Reading an Interface: A Nanobody Against a TIGR03067 Domain-Containing Protein

The target is a TIGR03067 domain-containing protein from a Candidatus Rokubacteria bacterium. The binder is a nanobody, numbered sequentially along its chain.

Target sequence: MMRHSLALLLATAFALSPLHGIAGEKKVVDVKELAGSWQGWVTAESGQERATMNVQPDGGDKASTVSGSTAEGKFYLKDGKLLYQSSRTTGTARLSEEGGKTTLTVTPADPNYRTGKAEYERVK
Starting nanobody sequence: QVQLQESGGGLVQAGSSLRLACAATGSTDNILATGWYRQAPGKQRGMVAIIFELGPTHYADSVKGRFTISRDNAKNTVYLQMNSLKPEDTATYYCHAILLLDDEDIPEVGQYWGQGTQVTVSS

This is the structural model for those sequences.
């Protein structure tokens, strides 16, 4: 007597297209999706500061803090992953949408040279 | 996922030059940054120079104008040209790489270190 273990997946075309990644994460397929104005917080060597950032369609960015510090960098895609590189560090970035807010999070990778973690919301 | 092998260290007199090399093997296409760090006895390990995947370089203030970092992609090798060496440059020099890791829910990076090469600069 042979058991047929054919698991028939009866899910509709609708069922549970699993979102790979974190809840609320939005996949970025072109860095021009990031273009525009952003405001939030950056963790610098001196501590957490309010910051603004403007992103160009090519992914280039300029950011400044309330204390007057400025930085430039570039968002880019590598193997489908969103990355960030500045004059002092490299890191990963993540775009998420939840509750009508669009959030861009930057996580630096270099433990010995911290231009710190940042979290921005898109300016409506 | 990468192995880093340093070479080019040695004992030299002040004012001399040395060129360090860091040869990388393994998943080298995923390297986001390669750098040189140094540590003298009794001191913390400190950044010397970094070259990023996109091309920009960054230097510690103490070495600007004297040291140059460069990359040969064909050889998967990063160099540190050290000119006008001073006794204060005496240290173990470590190659360091930041690597983009395999896919997960959140992109992750890994860090890899070489074993180090000694540079000694005598007066």
């Amino acid at each position: 007597m042979m058991r047929h273990s054919l698991a028939l997946l009866l899910a509709t075309a609708f069922a549970l297209s699993p979102l790979h990644g974190i809840a609320g994460e939005k996949k970025v397929v072109d860095v021009k999706e990031l273009a525009g104005s952003w405001q939030g917080w950056v963790t610098a060597e001196s501590g957490q500061e309010r910051a603004t950032m403007n992103v160009q369609p090519d992914g280039g960015d300029k950011a400044s803090t309330v204390s007057g510090s400025t930085a430039e960098g570039k968002f880019y895609l590598k193997d489908g992953k969103l990355l960030y590189q500045s004059s002092r560090t490299t890191g990963t970035a993540r775009l998420s949408e939840e509750g009508g807010k669009t959030t861009l999070t930057v996580t630096p990778a270099d433990p010995n040279y911290r231009t710190g973690k940042a979290e921005y919301e898109r300016v409506k | 996922q990468v192995q880093l092998q340093e070479s080019g260290g040695g004992l030299v007199q002040a004012g001399s030059s040395l060129r360090l090399a860091c040869a990388a093997t393994g998943s080298t296409d995923n390297i986001l940054a390669t750098g040189w760090y140094r540590q003298a006895p009794g001191k913390q390990r400190g950044m010397v120079a970094i070259i990023f995947e996109l091309g920009p370089t960054h230097y510690a203030d103490s070495v600007k104008g004297r040291f140059t970092i460069s990359r040969d992609n064909a050889k998967n090798t990063v160099y540190l040209q050290m000119n006008s060496l001073k006794p204060e440059d005496t240290a173990t020099y470590y190659c360091h790489a930041i690597l983009l890791l395999d896919d997960e829910d959140i992109p992750e990076v890994g860090q890899y270190w070489g074993q180090g090469t000694q540079v000694t600069v005598s007066s």

Every effect below is inferred from how a structure prediction model rates the interface; the structures are computed too, and nothing is measured.

In the starting model, the nanobody lies against target strands and a nearby loop. From CDR1, Leu32 packs on target Lys78 and Leu83. From CDR2, Glu53 pairs its negative charge with target Lys78 and hydrogen-bonds to target Tyr76, while Phe52, Leu54, Pro56 and His58 cover a patch around target Gln85 and Arg88. From CDR3, Ile98, Leu100, Pro107, Val109 and Gln111 reach target strand residues and the loop from Ala109 to Pro111. This design is the first template; a mutant replaces it only when predicted to be better.

1. In the template, Asp29 (CDR1) makes a backbone hydrogen bond to target Lys78, Glu53 bridges to that same lysine, and Leu54 packs on target Lys74, Tyr76 and Gln85. Does the mutant carrying D29Y, E53I and L54P bind more or less avidly than the template? Far less avidly, by prediction, so the template stays. The model finds no trustworthy placement, so new contacts cannot be read. One likely factor is that isoleucine cannot replace glutamate's charge pairing with Lys78, though the three replacements are not separated.

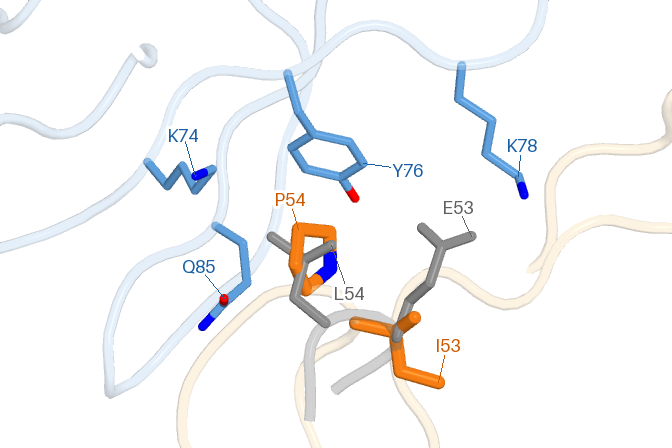
E53I and L54P near target Lys74, Tyr76, Lys78 and Gln85, with the mutant laid onto the earlier pose; old side chains are gray, new ones orange and target residues blue. In every panel, a dashed line is a polar contact in that particular model; the text goes by what most predictions agree on, which may be fewer bonds.

2. Leu54 sits in CDR2 against target Lys74, Tyr76 and Gln85; Asp105, in CDR3, only grazes target Glu25. Would L54F with D105I count as an affinity-maturing change? No, it is predicted to erode affinity severely, and the template is kept. Again no reliable pose emerges. Phenylalanine is bulkier than leucine and may crowd this spot, but D105I could share the blame.

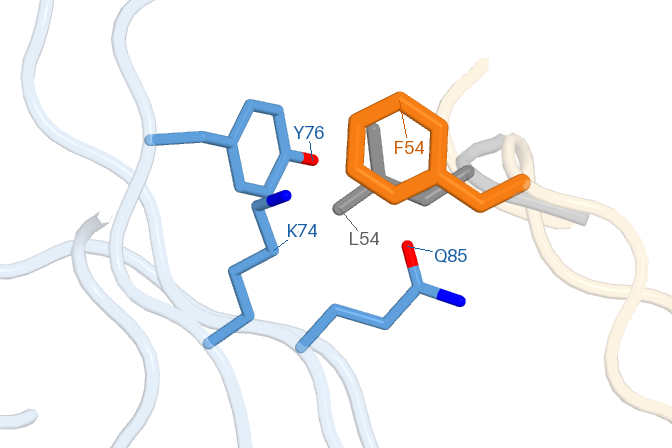
L54F beside target Lys74, Tyr76 and Gln85.

3. Two greasy CDR3 side chains come next: Ile98 packs on target Thr90, Ala109 and Asp110, and Leu100 on target Lys78, Lys81 and Leu83. In what direction would I98G plus L100E move binding? Sharply downward, the model predicts, and the template is unchanged. The binding pose is too uncertain to interpret. Glutamate plausibly gives up leucine's greasy contact with Leu83, but the pair is untested apart.

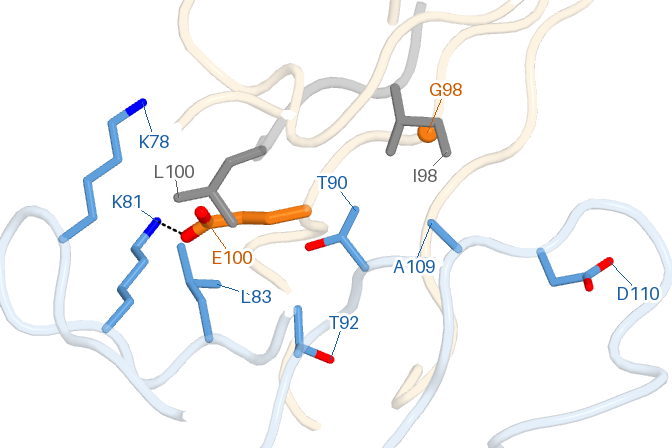
I98G and L100E near target Lys78, Lys81, Leu83, Thr90, Thr92, Ala109 and Asp110.

4. Leu54 keeps its CDR2 contacts, Pro56 packs on target Gln85, and Pro107 (CDR3) covers target Lys81 and Thr92. How does predicted affinity change with L54M, P56A and P107I together? It falls steeply, leaving the template in place. Met54 keeps leucine's contacts and adds a backbone hydrogen bond to Gln85, and Ile107 keeps proline's. Ala56, however, merely skims Gln85 and Ser86, and Leu32 loses Leu83. The smaller alanine may cover too little, yet these losses look modest for so large a drop.

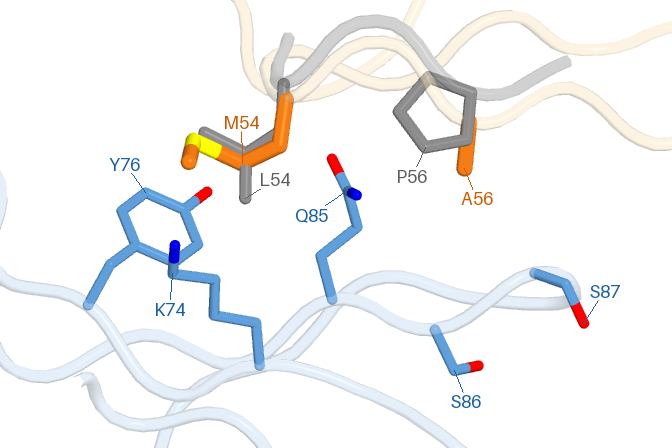
L54M and P56A near target Lys74, Tyr76, Gln85, Ser86 and Ser87.

5. His58, in CDR2, packs on target Arg88, and Ile106, in CDR3, on target Ile22. How does the mutant with H58Y and I106D fare against the template? About equally, according to the prediction, so the template does not change. Tyr58 still packs on Arg88, while Asp106 has no lasting target contact. Perhaps the Ile22 contact contributes little, or the tyrosine compensates for its loss.

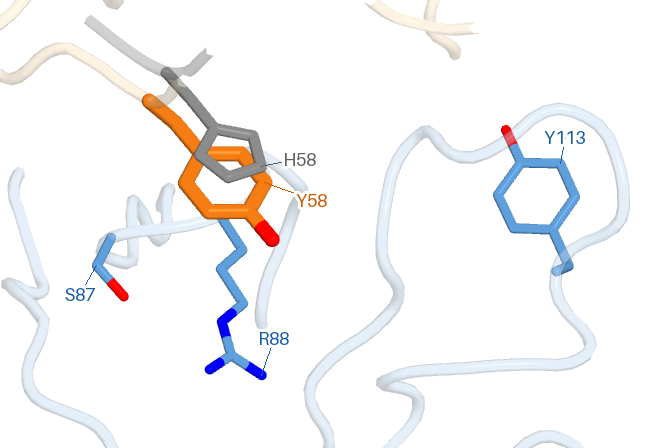
H58Y near target Ser87, Arg88 and Tyr113.

6. Thr57 (CDR2) has no stable target contact; in CDR3, Leu100 packs on target Lys78, Lys81 and Leu83, and Asp102 brushes Lys81. Does combining T57F, L100I and D102S make binding more or less avid? Less avid, by prediction, and the template holds. Phe57 just reaches Ser87, Ser102 still brushes Lys81, and Ile100 loses Leu83. Elsewhere, Ile106 gains Glu25 and Pro107 loses Thr92. Isoleucine's different shape may suit the Leu83 contact less well, though the other replacements cloud the point.

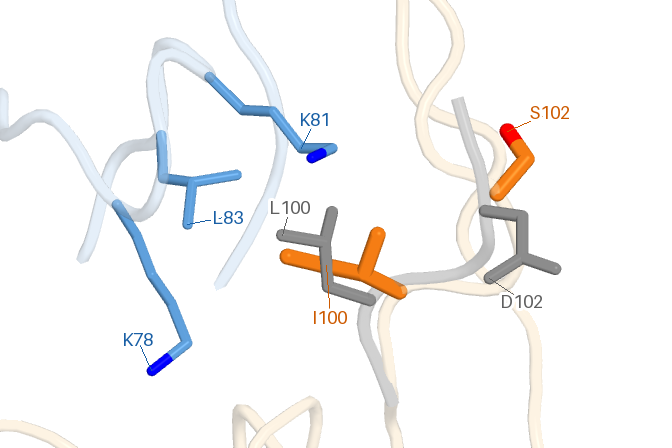
L100I and D102S near target Lys78, Lys81 and Leu83.

7. Ile98 packs on target Thr90, Ala109 and Asp110, and Gln111, also in CDR3, on target Pro111. Would I98N with Q111D be considered affinity-maturing? Yes, affinity is predicted to improve, and this mutant becomes the template. Asn98 keeps only Thr90, Asp111 still packs on Pro111, and Leu32 gains Thr90. These contacts do not clearly explain the gain, nor show which replacement brings it.

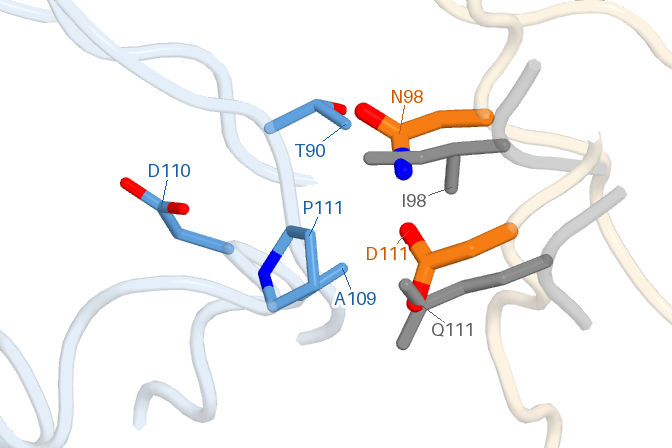
I98N and Q111D near target Thr90, Ala109, Asp110 and Pro111.

8. In the new template, Glu104 has no steady target contact and Pro107 packs on target Lys81 and Thr92. Which way would E104P and P107Q shift binding? Downward, the model suggests, so both are dropped. Pro104 still touches nothing steadily. Gln107 keeps both contacts, and its side chain adds hydrogen bonds to the backbone of Leu82 and Ala93; Leu101 gains a backbone hydrogen bond to Lys81, while Leu32 loses Thr90. The contacts mostly grow, so they do not explain the decline.

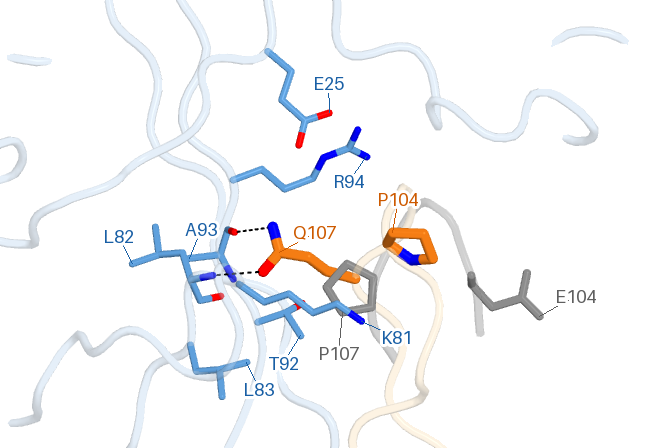
E104P and P107Q near target Glu25, Lys81, Leu82, Leu83, Thr92, Ala93 and Arg94.

9. Pro107 again packs on target Lys81 and Thr92; nearby Gly110 has no steady target contact. What happens to predicted affinity when P107Q is paired with G110A? It falls, and the template remains. Neither new side chain holds a steady target contact, and Leu32 loses Thr90. The missing Lys81 and Thr92 contacts are a likely reason, but which replacement causes their loss is unclear.

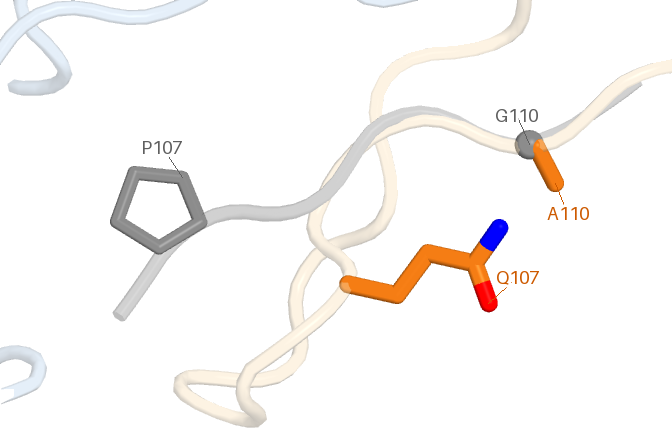
P107Q and G110A, with the old binder laid onto the new pose and no target residue close enough to be drawn.

10. Ala33 (CDR1) makes no steady target contact, and Asn98 packs on target Thr90. How does the mutant with A33S and N98I compare with the template? It fares better, by prediction, and becomes the new template. Ile98 now packs on Ala109 and Asp110, Ser33 grazes Thr90, and Leu54 gains a backbone hydrogen bond to Gln85, though Leu32 loses Thr90. Isoleucine's greasy surface probably suits Ala109 better than polar asparagine does, but A33S may contribute.

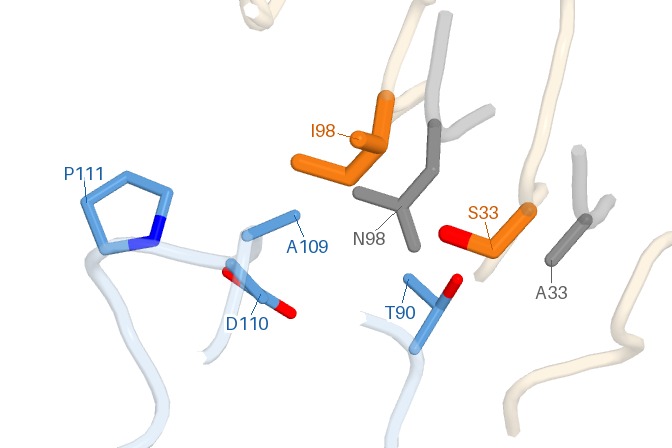
A33S and N98I near target Thr90, Ala109, Asp110 and Pro111.

11. His58 packs on target Arg88, Leu100 on target Lys78, Lys81 and Leu83, and Asp111 on target Pro111. Would H58K, L100E and D111L together bind more or less avidly? Far less avidly, the prediction says, and the template survives. Lys58 still packs on Arg88 and hydrogen-bonds to its backbone, and Leu111 keeps Pro111. Glu100 forms a salt bridge with Lys81 but loses Lys78 and Leu83. Other changes are mixed: Phe52 gains Ser87 and Leu101 a backbone hydrogen bond to Lys81, while Tyr37 loses Asn112, Ile98 loses Asp110 and Pro107 loses Lys81. Glu100 also lies near Asp79, whose like charge may repel it.

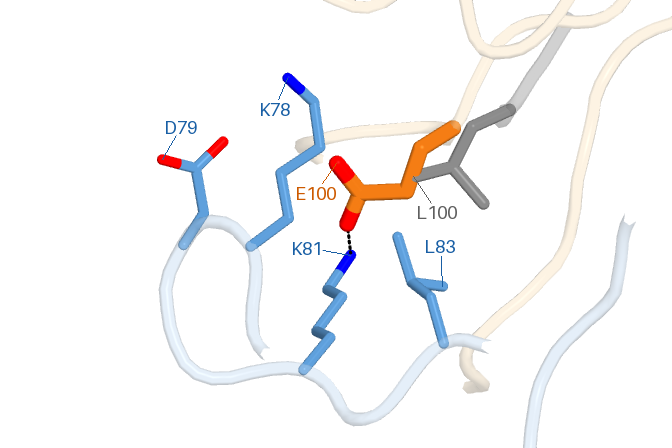
L100E near target Lys78, Asp79, Lys81 and Leu83.

12. Asp29 makes its backbone hydrogen bond to target Lys78, Ser33 grazes target Thr90, and Asp111 packs on target Pro111. Is the combination of D29Q, S33T and D111E affinity-maturing? No, it is predicted to erode affinity, so the template stands. Gln29 keeps the backbone bond, Thr33 packs on Thr90, and Phe52 gains Ser87. Glu111 keeps Pro111 and hydrogen-bonds to Asn112, but comes close to Asp110; repulsion between the two negative charges may outweigh the gains.

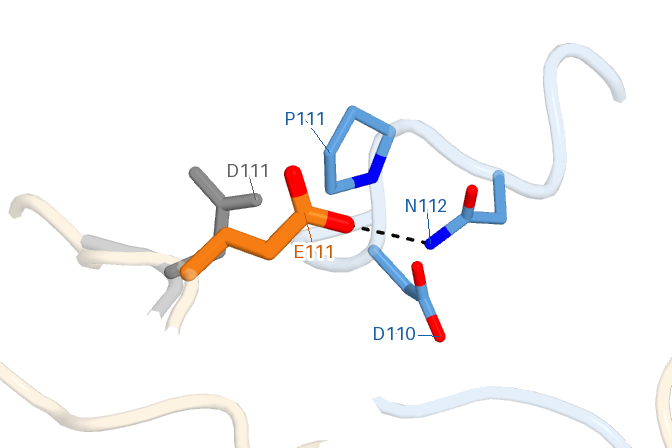
D111E near target Asp110, Pro111 and Asn112.

13. Pro56 packs on target Gln85, Leu100 on target Lys78, Lys81 and Leu83, and Leu101 only skims Lys81. In which direction would P56D, L100D and L101Y push binding? Strongly downward, by prediction, and none is adopted. The model gives no dependable pose. Aspartate at position 100 probably sacrifices greasy contact with Leu83, though the other two replacements may also do harm.

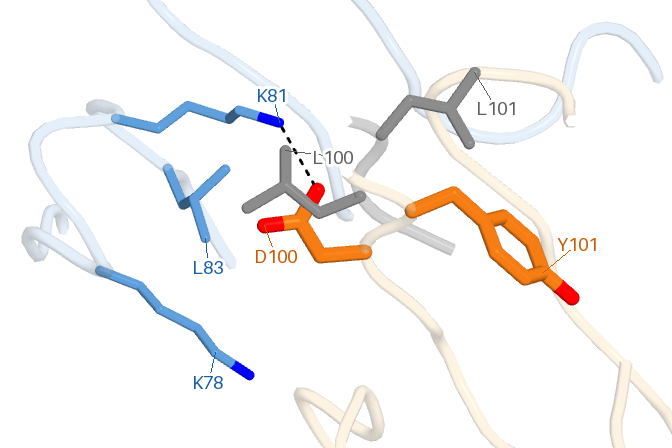
L100D and L101Y near target Lys78, Lys81 and Leu83.

14. Three CDR3 residues change at once: Ile106 packs on target Ile22, Pro107 on target Lys81 and Thr92, and Val109 on target Ala109. What do I106T, P107Q and V109T do to predicted affinity? It rises, and this mutant becomes the template. Thr106 grazes Lys81 and Arg94, and Thr109 keeps Ala109. Gln107 packs on Lys81, Thr92 and Arg94, its side chain hydrogen-bonding to the backbone of Leu82 and Ala93; Leu101 adds a backbone hydrogen bond to Lys81. Glutamine's polar side chain may help here, but the same hydrogen bonds accompany a decline beside E104P, so they are not sufficient alone.

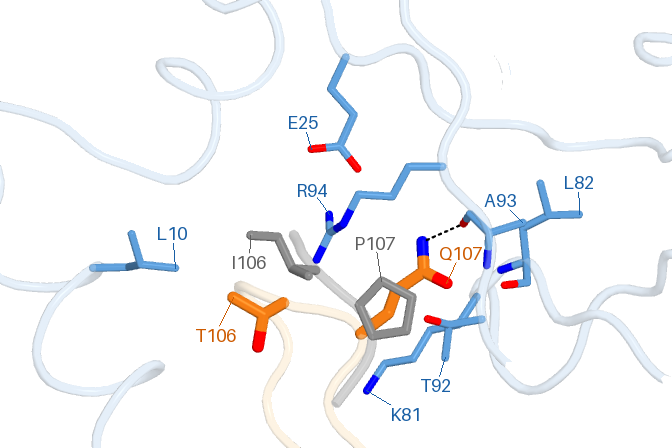
I106T and P107Q, with the old binder laid onto the new pose, near target Leu10, Glu25, Lys81, Leu82, Thr92, Ala93 and Arg94.

15. Ile98 packs on target Thr90, Ala109 and Asp110, while Leu101 and Asp103 each make a backbone hydrogen bond to target Lys81. How would the mutant with I98V, L101F and D103I fare? About as well as the template, the model predicts, so the template is retained. Val98 keeps all three contacts. Phe101 and Ile103 only skim Lys81, but Asp102 gains a salt bridge with it and Leu32 gains Thr90. These gains may offset the lost hydrogen bonds.

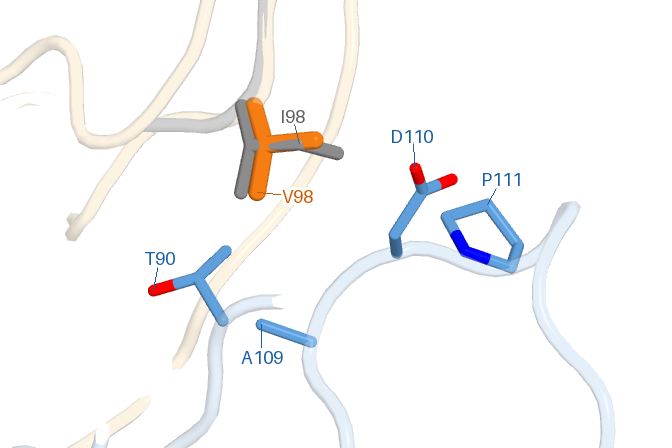
I98V near target Thr90, Ala109, Asp110 and Pro111.

The best design is therefore the template from question 14, predicted to bind far better than the start. It carries A33S, I106T, P107Q, V109T and Q111D, with isoleucine restored at position 98.

Final nanobody sequence: QVQLQESGGGLVQAGSSLRLACAATGSTDNILSTGWYRQAPGKQRGMVAIIFELGPTHYADSVKGRFTISRDNAKNTVYLQMNSLKPEDTATYYCHAILLLDDEDTQETGDYWGQGTQVTVSS

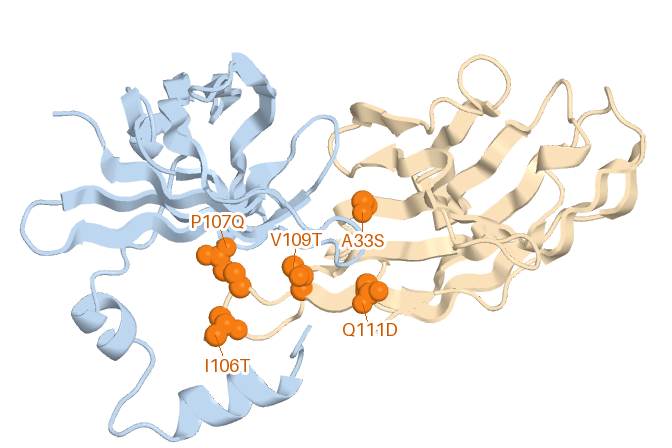
The whole final complex, with the target pale blue, the binder pale orange, and side chains that differ from the start shown as orange spheres.

What does this target want from a binder? The predictions favor leucine at position 100, against Lys78, Lys81 and Leu83: isoleucine, glutamate and aspartate all accompany declines, always alongside other replacements. They also favor keeping Leu54 and Pro56 around Gln85, and Glu53 as the negative partner of Lys78, though the evidence there is equally mixed with other changes. Position 98 suits a greasy, branched side chain, isoleucine or valine, beside Ala109; asparagine appears in one improved mutant but is then surpassed. Position 58 accepts histidine or tyrosine against Arg88. Glutamine at 107 can hydrogen-bond to the strand backbone, but its benefit depends on its neighbors. At 111, aspartate appears in every improved template, whereas glutamate and leucine accompany declines. The main things to avoid are acidic side chains at position 100, near Asp79, and a longer acidic one at 111, near Asp110.